Biochemist: A loop histidine, its ring able both to pack and to hydrogen-bond, stands out at this site on ribose 5-phosphate isomerase B. The target sequence is: MTIFLGSDHAGFKLKEIILEYLVKNGYQVKDLGNHNLSPNDDYPDYAAKAARAVQKNLKSDRGILICGSGQGVCMTANKFKGIRAALGYSIAAAKQSRAHGDSNVLCLPGLGLNQDQAKKIVNAWLKEKFSGEARHKRRLKKIAKIEKSN

The starting minibinder, 89 residues long, is: MSEREELLEKLKKHKRKSGEELDSISYVKYRRLIKDLEKGKDEKAKEFLEEVLDYFRKEGEKIFAKSEEDKKVYKDLEKVFERAEKLLR

Here is the predicted structure of the unmutated complex.
């Protein structure tokens, strides 16, 4: 499993913290940028890079994306076929996104989330499994059908 | 421009390629080296430099060999690390 990280300027500090945390805990991580703090950068550039990288191995690879609110990177990532990006504003939201939604991209707010909360959210998201219940599978098939028709 | 400022400029210039090619552990140390040099924390910067340089000497030529751009980055970083070693002694 490789974890791809991306952020704009608003997520840059938190991305650095998460990168170090994940590497310390033995994860294979790739930083897709931005690699320097750049106040005028645009979150779709980094969300797209991460989404494309995750698409190459949808079953095992993951993305973690950070912008100001997490909203923009989440919207952008969800434009990509097979990507299920979820807002991770809490441990419960991140866990449910896995258990019910089989999320493969986690989106975090860089401006409203302290680093200790972010580490707990990321850890919970990475460890939570898809439940596999029939109702959740059915809903994911409907999302996939919508995706195919657009 | 001081020697420290020149070294920082070159290290920052190569952050993208280093993030693409270095292993995760070495990339974290590379970013820490830059941060501590910026803040004048030379003892910490020296520690990170030694660790990144160890990996770079073992693997760097191989992993920075995919294009002419990569080879130029390798040669530039080699010089930057050597000068940084002297600066931080």
């Amino acid at each position: 499993m490789t974890i791809f990280l991306g952020s704009d300027h608003a997520g840059f500090k938190l991305k650095e913290i998460i990168l170090e945390y994940l590497v310390k805990n033995g994860y294979q991580v790739k930083d897709l940028g931005n690699h320097n703090l750049s106040p005028n950068d645009d979150y779709p550039d980094y969300a797209a890079k991460a989404a494309r990288a995750v698409q190459k191995n949808l079953k095992s690879d993951r993305g973690i994306l950070i912008c100001g609110s997490g909203q923009g990177v989440c919207m952008t990532a969800n434009k990509f076929k097979g990507i299920r990006a979820a807002l991770g504003y809490s441990i419960a939201a991140a866990k449910q996104s896995r258990a019910h939604g089989d999320s493969n991209v986690l989106c975090l707010p860089g401006l409203g989330l302290n680093q200790d909360q972010a580490k707990k959210i990321v850890n919970a998201w990475l460890k939570e499994k898809f439940s596999g219940e029939a109702r959740h599978k059915r809903r994911l098939k409907k999302i996939a059908k919508i995706e195919k028709s657009n | 421009m001081s020697e420290r400022e020149e070294l920082l400029e070159k290290l920052k210039k190569h952050k993208r390629k280093s993030g693409e090619e270095l292993d995760s552990i070495s990339y974290v140390k590379y970013r820490r080296l830059i941060k501590d040099l910026e803040k004048g924390k030379d003892e910490k910067a020296k520690e990170f430099l030694e660790e990144v340089l160890d990996y770079f000497r073992k693997e760097g030529e191989k992993i920075f060999a995919k294009s002419e751009e990569d080879k130029k980055v390798y040669k530039d970083l080699e010089k930057v690390f050597e000068r940084a070693e002297k600066l931080l002694r």

What kind of evidence do we have?

Structural biologist: Every structure and outcome here is a computed prediction, untested by experiment.

Biochemist: Does mutating binder lysine 15 to leucine weaken or strengthen the association?

Structural biologist: It greatly weakens the predicted association. Lys15, in helix 1, rests against that histidine, target His35, and hydrogen-bonds to its backbone and to target Asn36. Leucine's side chain cannot make those bonds, but the variant has no reliable placement, so the cause is uncertain.

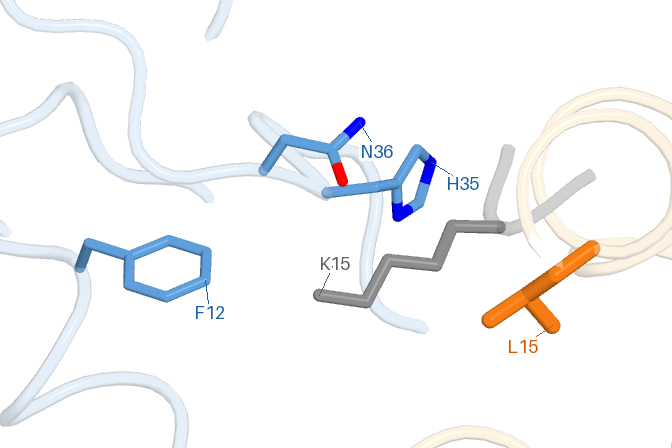
Lysine 15 to leucine, with the old side chain gray, the new one orange, and target Phe12, His35 and Asn36 blue. Each close-up shows one of several predicted models, with close polar atoms joined by dashes; the text goes by what most predictions agree on, which may be fewer bonds.

Biochemist: Does leucine 22 to arginine give the target a stronger partner?

Structural biologist: No, a far weaker one is predicted, with no dependable pose. This binder loop residue grazes target Lys30, so arginine may bring like charges together.

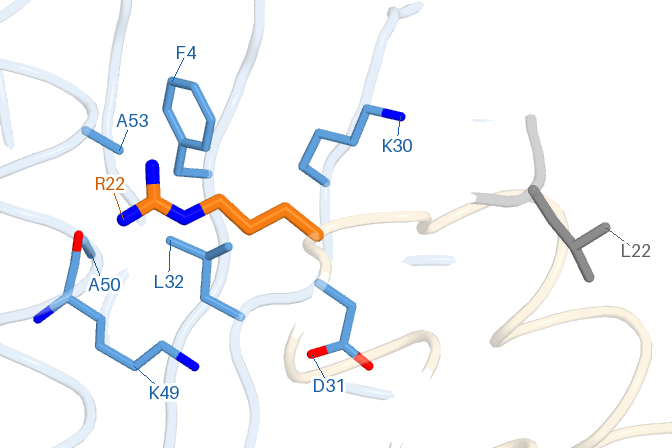
Leucine 22 to arginine, overlaid on the earlier pose near target Lys30, Asp31 and Leu32.

Biochemist: How does lysine 12 to tyrosine stack up against the starting design?

Structural biologist: Far behind on predicted binding. Lys12, in helix 1, makes a backbone hydrogen bond to target Asn36. Tyrosine could in principle keep that, so the contact doesn't explain why the pose becomes uncertain.

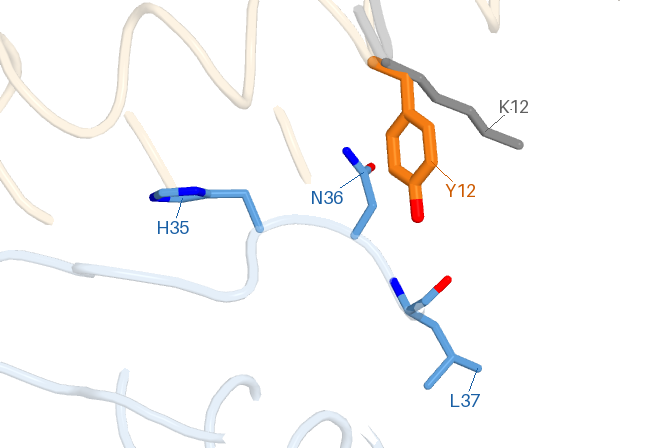
Lysine 12 to tyrosine, overlaid on the earlier pose near target His35, Asn36 and Leu37.

Biochemist: Do lysine 12 to glutamine and arginine 16 to tyrosine together weaken or strengthen binding?

Structural biologist: They weaken it in the model. The original residues meet target Asn36 and His35 respectively. Their replacements cannot be placed reliably, and neither can be blamed alone.

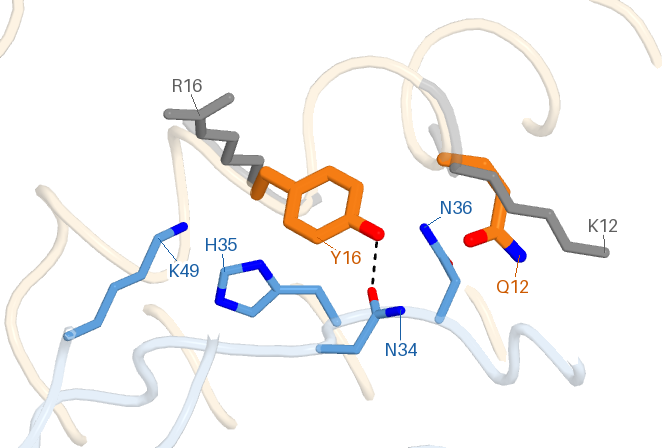
Arginine 16 to tyrosine and lysine 12 to glutamine, near target His35 and Asn36.

Biochemist: Do we get a stronger partner from tyrosine 27 to phenylalanine, lysine 41 to glutamate, phenylalanine 48 to threonine and glutamate 61 to glycine?

Structural biologist: No, a much weaker one is expected, without a settled pose. Binder Tyr27, in helix 2, lies against target Leu19 and Asp31 and hydrogen-bonds to the latter; phenylalanine lacks the hydroxyl. The other positions have no lasting target contact, though threonine and glycine might destabilize helix 3.

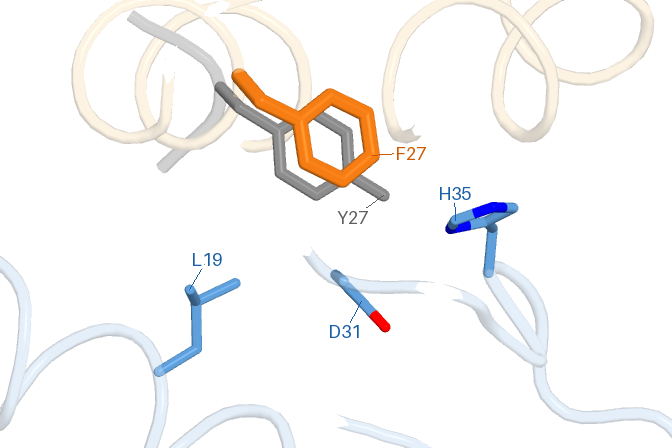
Tyrosine 27 to phenylalanine, near target Leu19, Asp31 and His35.

Biochemist: How does aspartate 36 to asparagine with glutamate 47 to lysine compare?

Structural biologist: Ahead on predicted binding, so both enter the working design. These positions, in binder helices 2 and 3, make no steady contact before or after. Shedding negative charge might suit the site's acidic residues, but contacts offer no explanation.

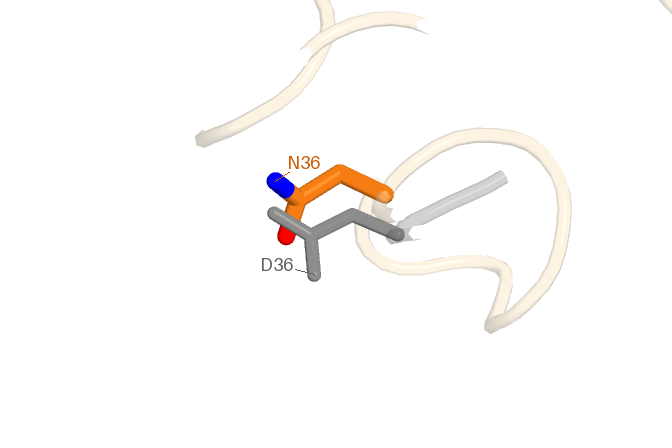
Aspartate 36 to asparagine, with no target residue close enough to draw.

Biochemist: Is the association weaker or stronger with lysine 12 to glutamate, arginine 16 to histidine, isoleucine 25 to tyrosine and arginine 32 to phenylalanine?

Structural biologist: Far weaker, as computed, and the docking is uncertain. Phenylalanine cannot replace binder Arg32's salt bridge to target Glu20. The other mutations alter residues beside target Asn36, His35 and Val23, so the damage may be shared.

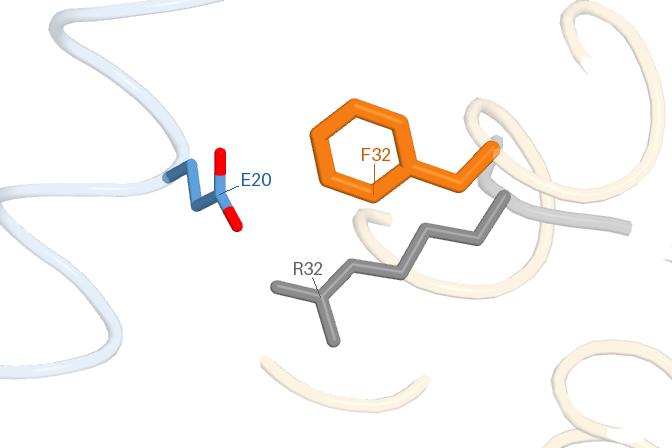
Arginine 32 to phenylalanine, near target Glu20.

Biochemist: Does arginine 16 to proline with glycine 19 to alanine make a stronger partner?

Structural biologist: Yes, a stronger one is predicted, and both are kept. In helix 1, Pro16 still leans on target His35, while Ala19 brushes target Asp31 and His35 as well as Lys30, which glycine already grazed. A snugger fit is plausible, though this step isolates neither mutation.

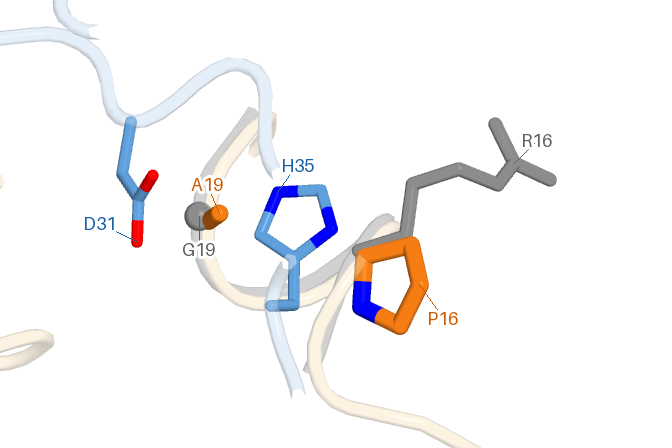
Glycine 19 to alanine and arginine 16 to proline, near target Asp31 and His35.

Biochemist: Where does lysine 12 to arginine with tyrosine 27 to glutamate stand against the working design?

Structural biologist: Far behind in modelled binding, with no clear pose. Glutamate removes the ring from target Leu19 and may repel target Asp31. Arginine could also disturb the packing on target Asn36.

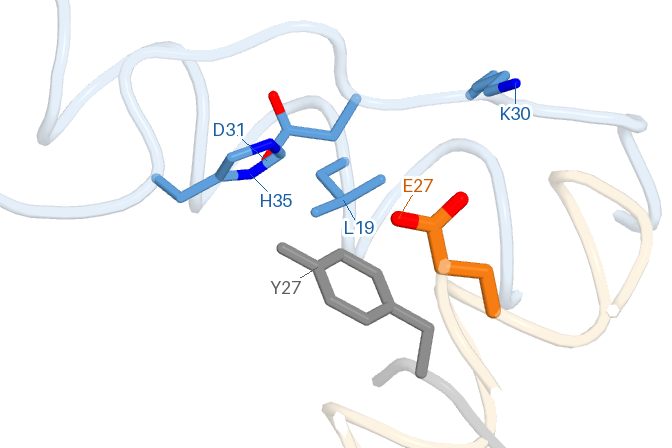
Tyrosine 27 to glutamate, near target Leu19, Lys30, Asp31 and His35.

Biochemist: Do tyrosine 27 to phenylalanine and arginine 31 to glutamate loosen or tighten the association?

Structural biologist: They loosen it sharply in the prediction, leaving no trustworthy pose. In the working design, binder Arg31 packs against target Glu16 and Leu19 and forms salt bridges with Glu16 and Glu20. Reversing its charge probably brings repulsion, on top of the lost tyrosine hydroxyl.

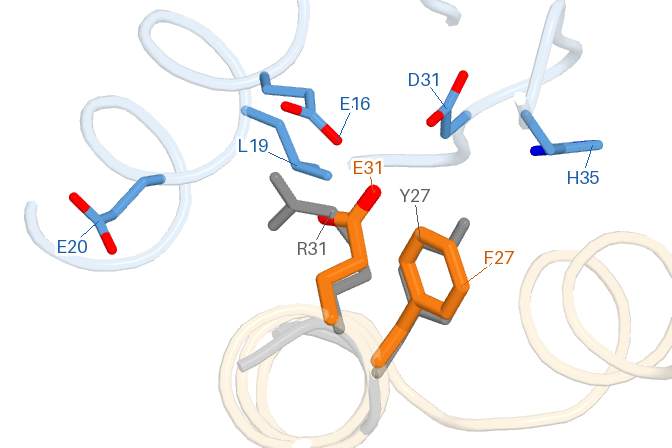
Arginine 31 to glutamate and tyrosine 27 to phenylalanine, near target Glu16, Leu19, Glu20 and Asp31.

Biochemist: Would serine 24 to leucine with valine 28 to phenylalanine give a stronger partner?

Structural biologist: No, a far weaker one by prediction, with its placement unresolved. Both helix 2 residues sit against target Val23, and Ser24 hydrogen-bonds to the backbone of target Val29. Leucine lacks that hydroxyl, and both larger side chains may crowd the surface.

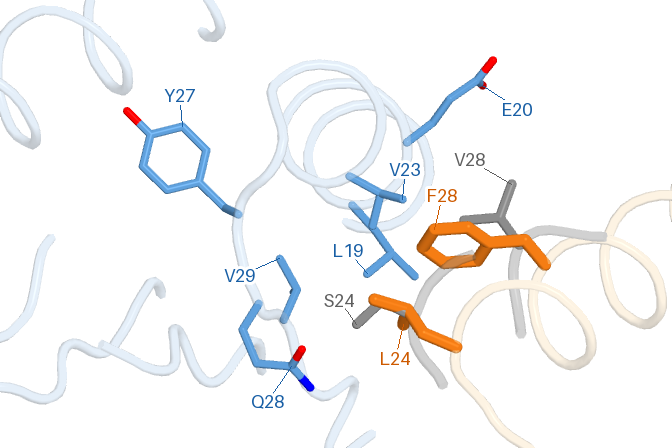
Serine 24 to leucine and valine 28 to phenylalanine, near target Glu20, Val23 and Val29.

Biochemist: How does valine 28 to leucine with arginine 31 to proline measure up?

Structural biologist: Far behind on computed binding, again without a firm pose. Leucine adds bulk where valine meets target Glu20 and Val23. Proline gives up the arginine's salt bridges and may distort helix 2.

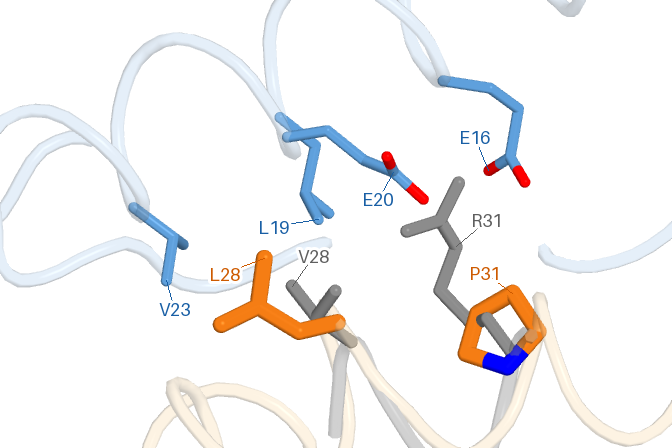
Valine 28 to leucine and arginine 31 to proline, overlaid on the earlier pose near target Glu16, Glu20 and Val23.

Biochemist: Does alanine 19 to histidine weaken or strengthen the association?

Structural biologist: It weakens it greatly in the model, and the pose is doubtful. Alanine just reaches target Lys30, Asp31 and His35, so a ring may not fit that gap.

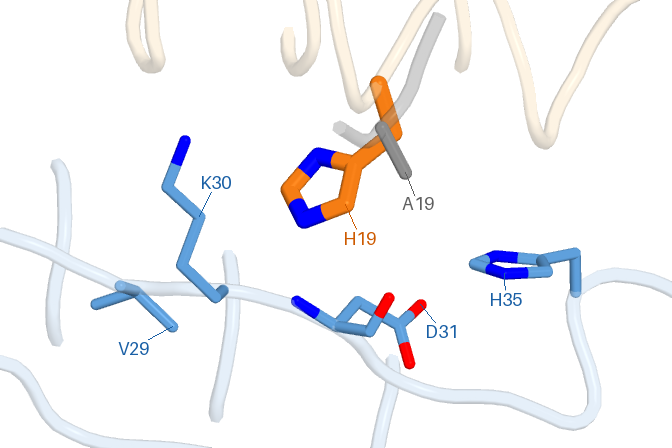
Alanine 19 to histidine, near target Lys30, Asp31 and His35.

Biochemist: Is the binder a stronger partner with proline 16 to arginine and tyrosine 27 to phenylalanine?

Structural biologist: No, it is predicted to be much weaker and cannot be docked with confidence. Arg16 packed on target His35 in earlier designs, so suspicion falls on the lost hydrogen bond to target Asp31, though the pair leaves this open.

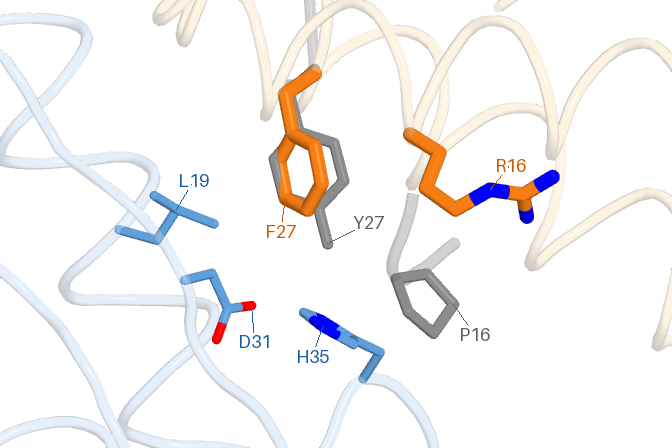
Tyrosine 27 to phenylalanine and proline 16 to arginine, near target Leu19, Asp31 and His35.

Biochemist: How does lysine 15 to alanine stack up?

Structural biologist: Ahead on predicted binding, and it is carried forward. Alanine only skims target His35 and Asn36, but binder Ala19, Ile25 and Val28 gain packing on target His35, Val23 and Leu19 respectively. Meanwhile binder Tyr27 loses its hydrogen bond, and Arg31 its packing on target Glu16 and Leu19. A small residue may let the binder settle where leucine does not, although leucine was tried in an earlier design.

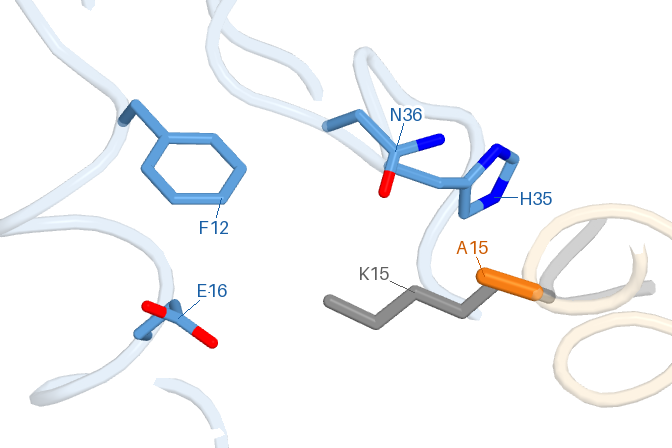
Lysine 15 to alanine, near target Phe12, Glu16, His35 and Asn36.

Biochemist: Do serine 18 to valine, isoleucine 25 to threonine, isoleucine 63 to leucine and leucine 87 to phenylalanine weaken or strengthen binding?

Structural biologist: They strengthen it, as modelled, and all join the working design. Thr25 touches target Val23 more lightly than isoleucine does, and binder Tyr27 regains its bond to target Asp31. The other three have no persistent target contact, and no single mutation can take the credit.

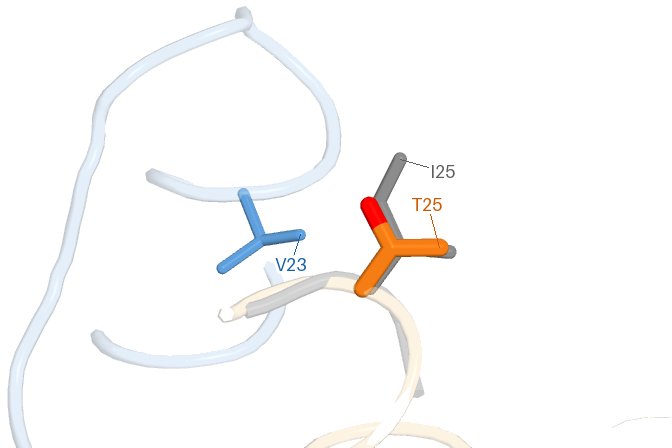
Isoleucine 25 to threonine, near target Val23.

Biochemist: Does lysine 12 to serine with alanine 19 to histidine yield a stronger partner?

Structural biologist: No, a far weaker one is predicted. Ser12 lets go of target Asn36. His19 hydrogen-bonds to target Asp31 and packs against it and His35, but the binder shifts. Its Tyr27 switches its hydrogen bond from target Asp31 to Glu16, its Ser24 stops packing on target Val23, and its Glu20 trades a backbone bond to target Lys30 for packing on His35. The new contacts apparently cannot repay those losses.

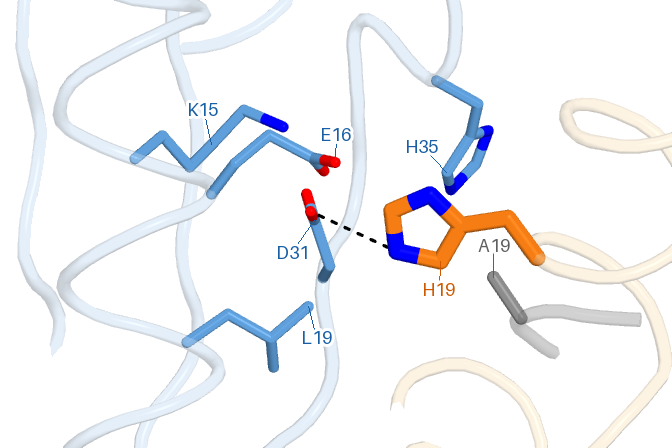
Alanine 19 to histidine, near target Glu16, Leu19, Asp31 and His35.

Biochemist: Which design is best overall?

Structural biologist: The working design carrying Ala15, Pro16, Val18, Ala19, Thr25, Asn36, Lys47, Leu63 and Phe87, whose predicted binding is far better than the start's, with a confidently modelled interface. Its sequence is: MSEREELLEKLKKHAPKVAEELDSTSYVKYRRLIKNLEKGKDEKAKKFLEEVLDYFRKEGEKLFAKSEEDKKVYKDLEKVFERAEKFLR

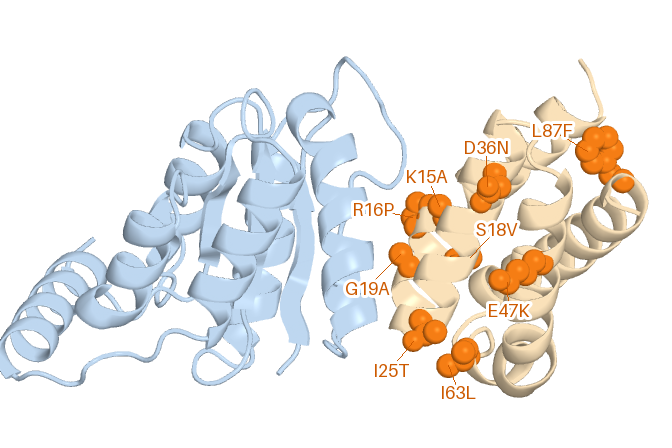
The final complex, with the target pale blue, the binder pale orange and side chains that differ from the start as orange spheres.

Biochemist: So what does this target want from a binder?

Structural biologist: On binder helix 2, the predictions favor a small hydrogen-bonding Ser24 for the backbone of target Val29, Tyr27's ring and hydroxyl for target Leu19 and Asp31, and a compact Val28 against target Leu19, Glu20 and Val23. Positive Arg31 and Arg32 pair with target Glu16 and Glu20. These preferences are inferred from contacts and combined mutations.

On helix 1, they favor keeping Lys12 against target Asn36, with compact Ala15, Pro16 and Ala19 around target His35. Binder Glu20 and Leu22 add backbone bonds to target Lys30. The predictions argue against leucine at binder position 15, arginine at 22, extra bulk at 19, 24 or 28, acids at 27 or 31, and proline at 31.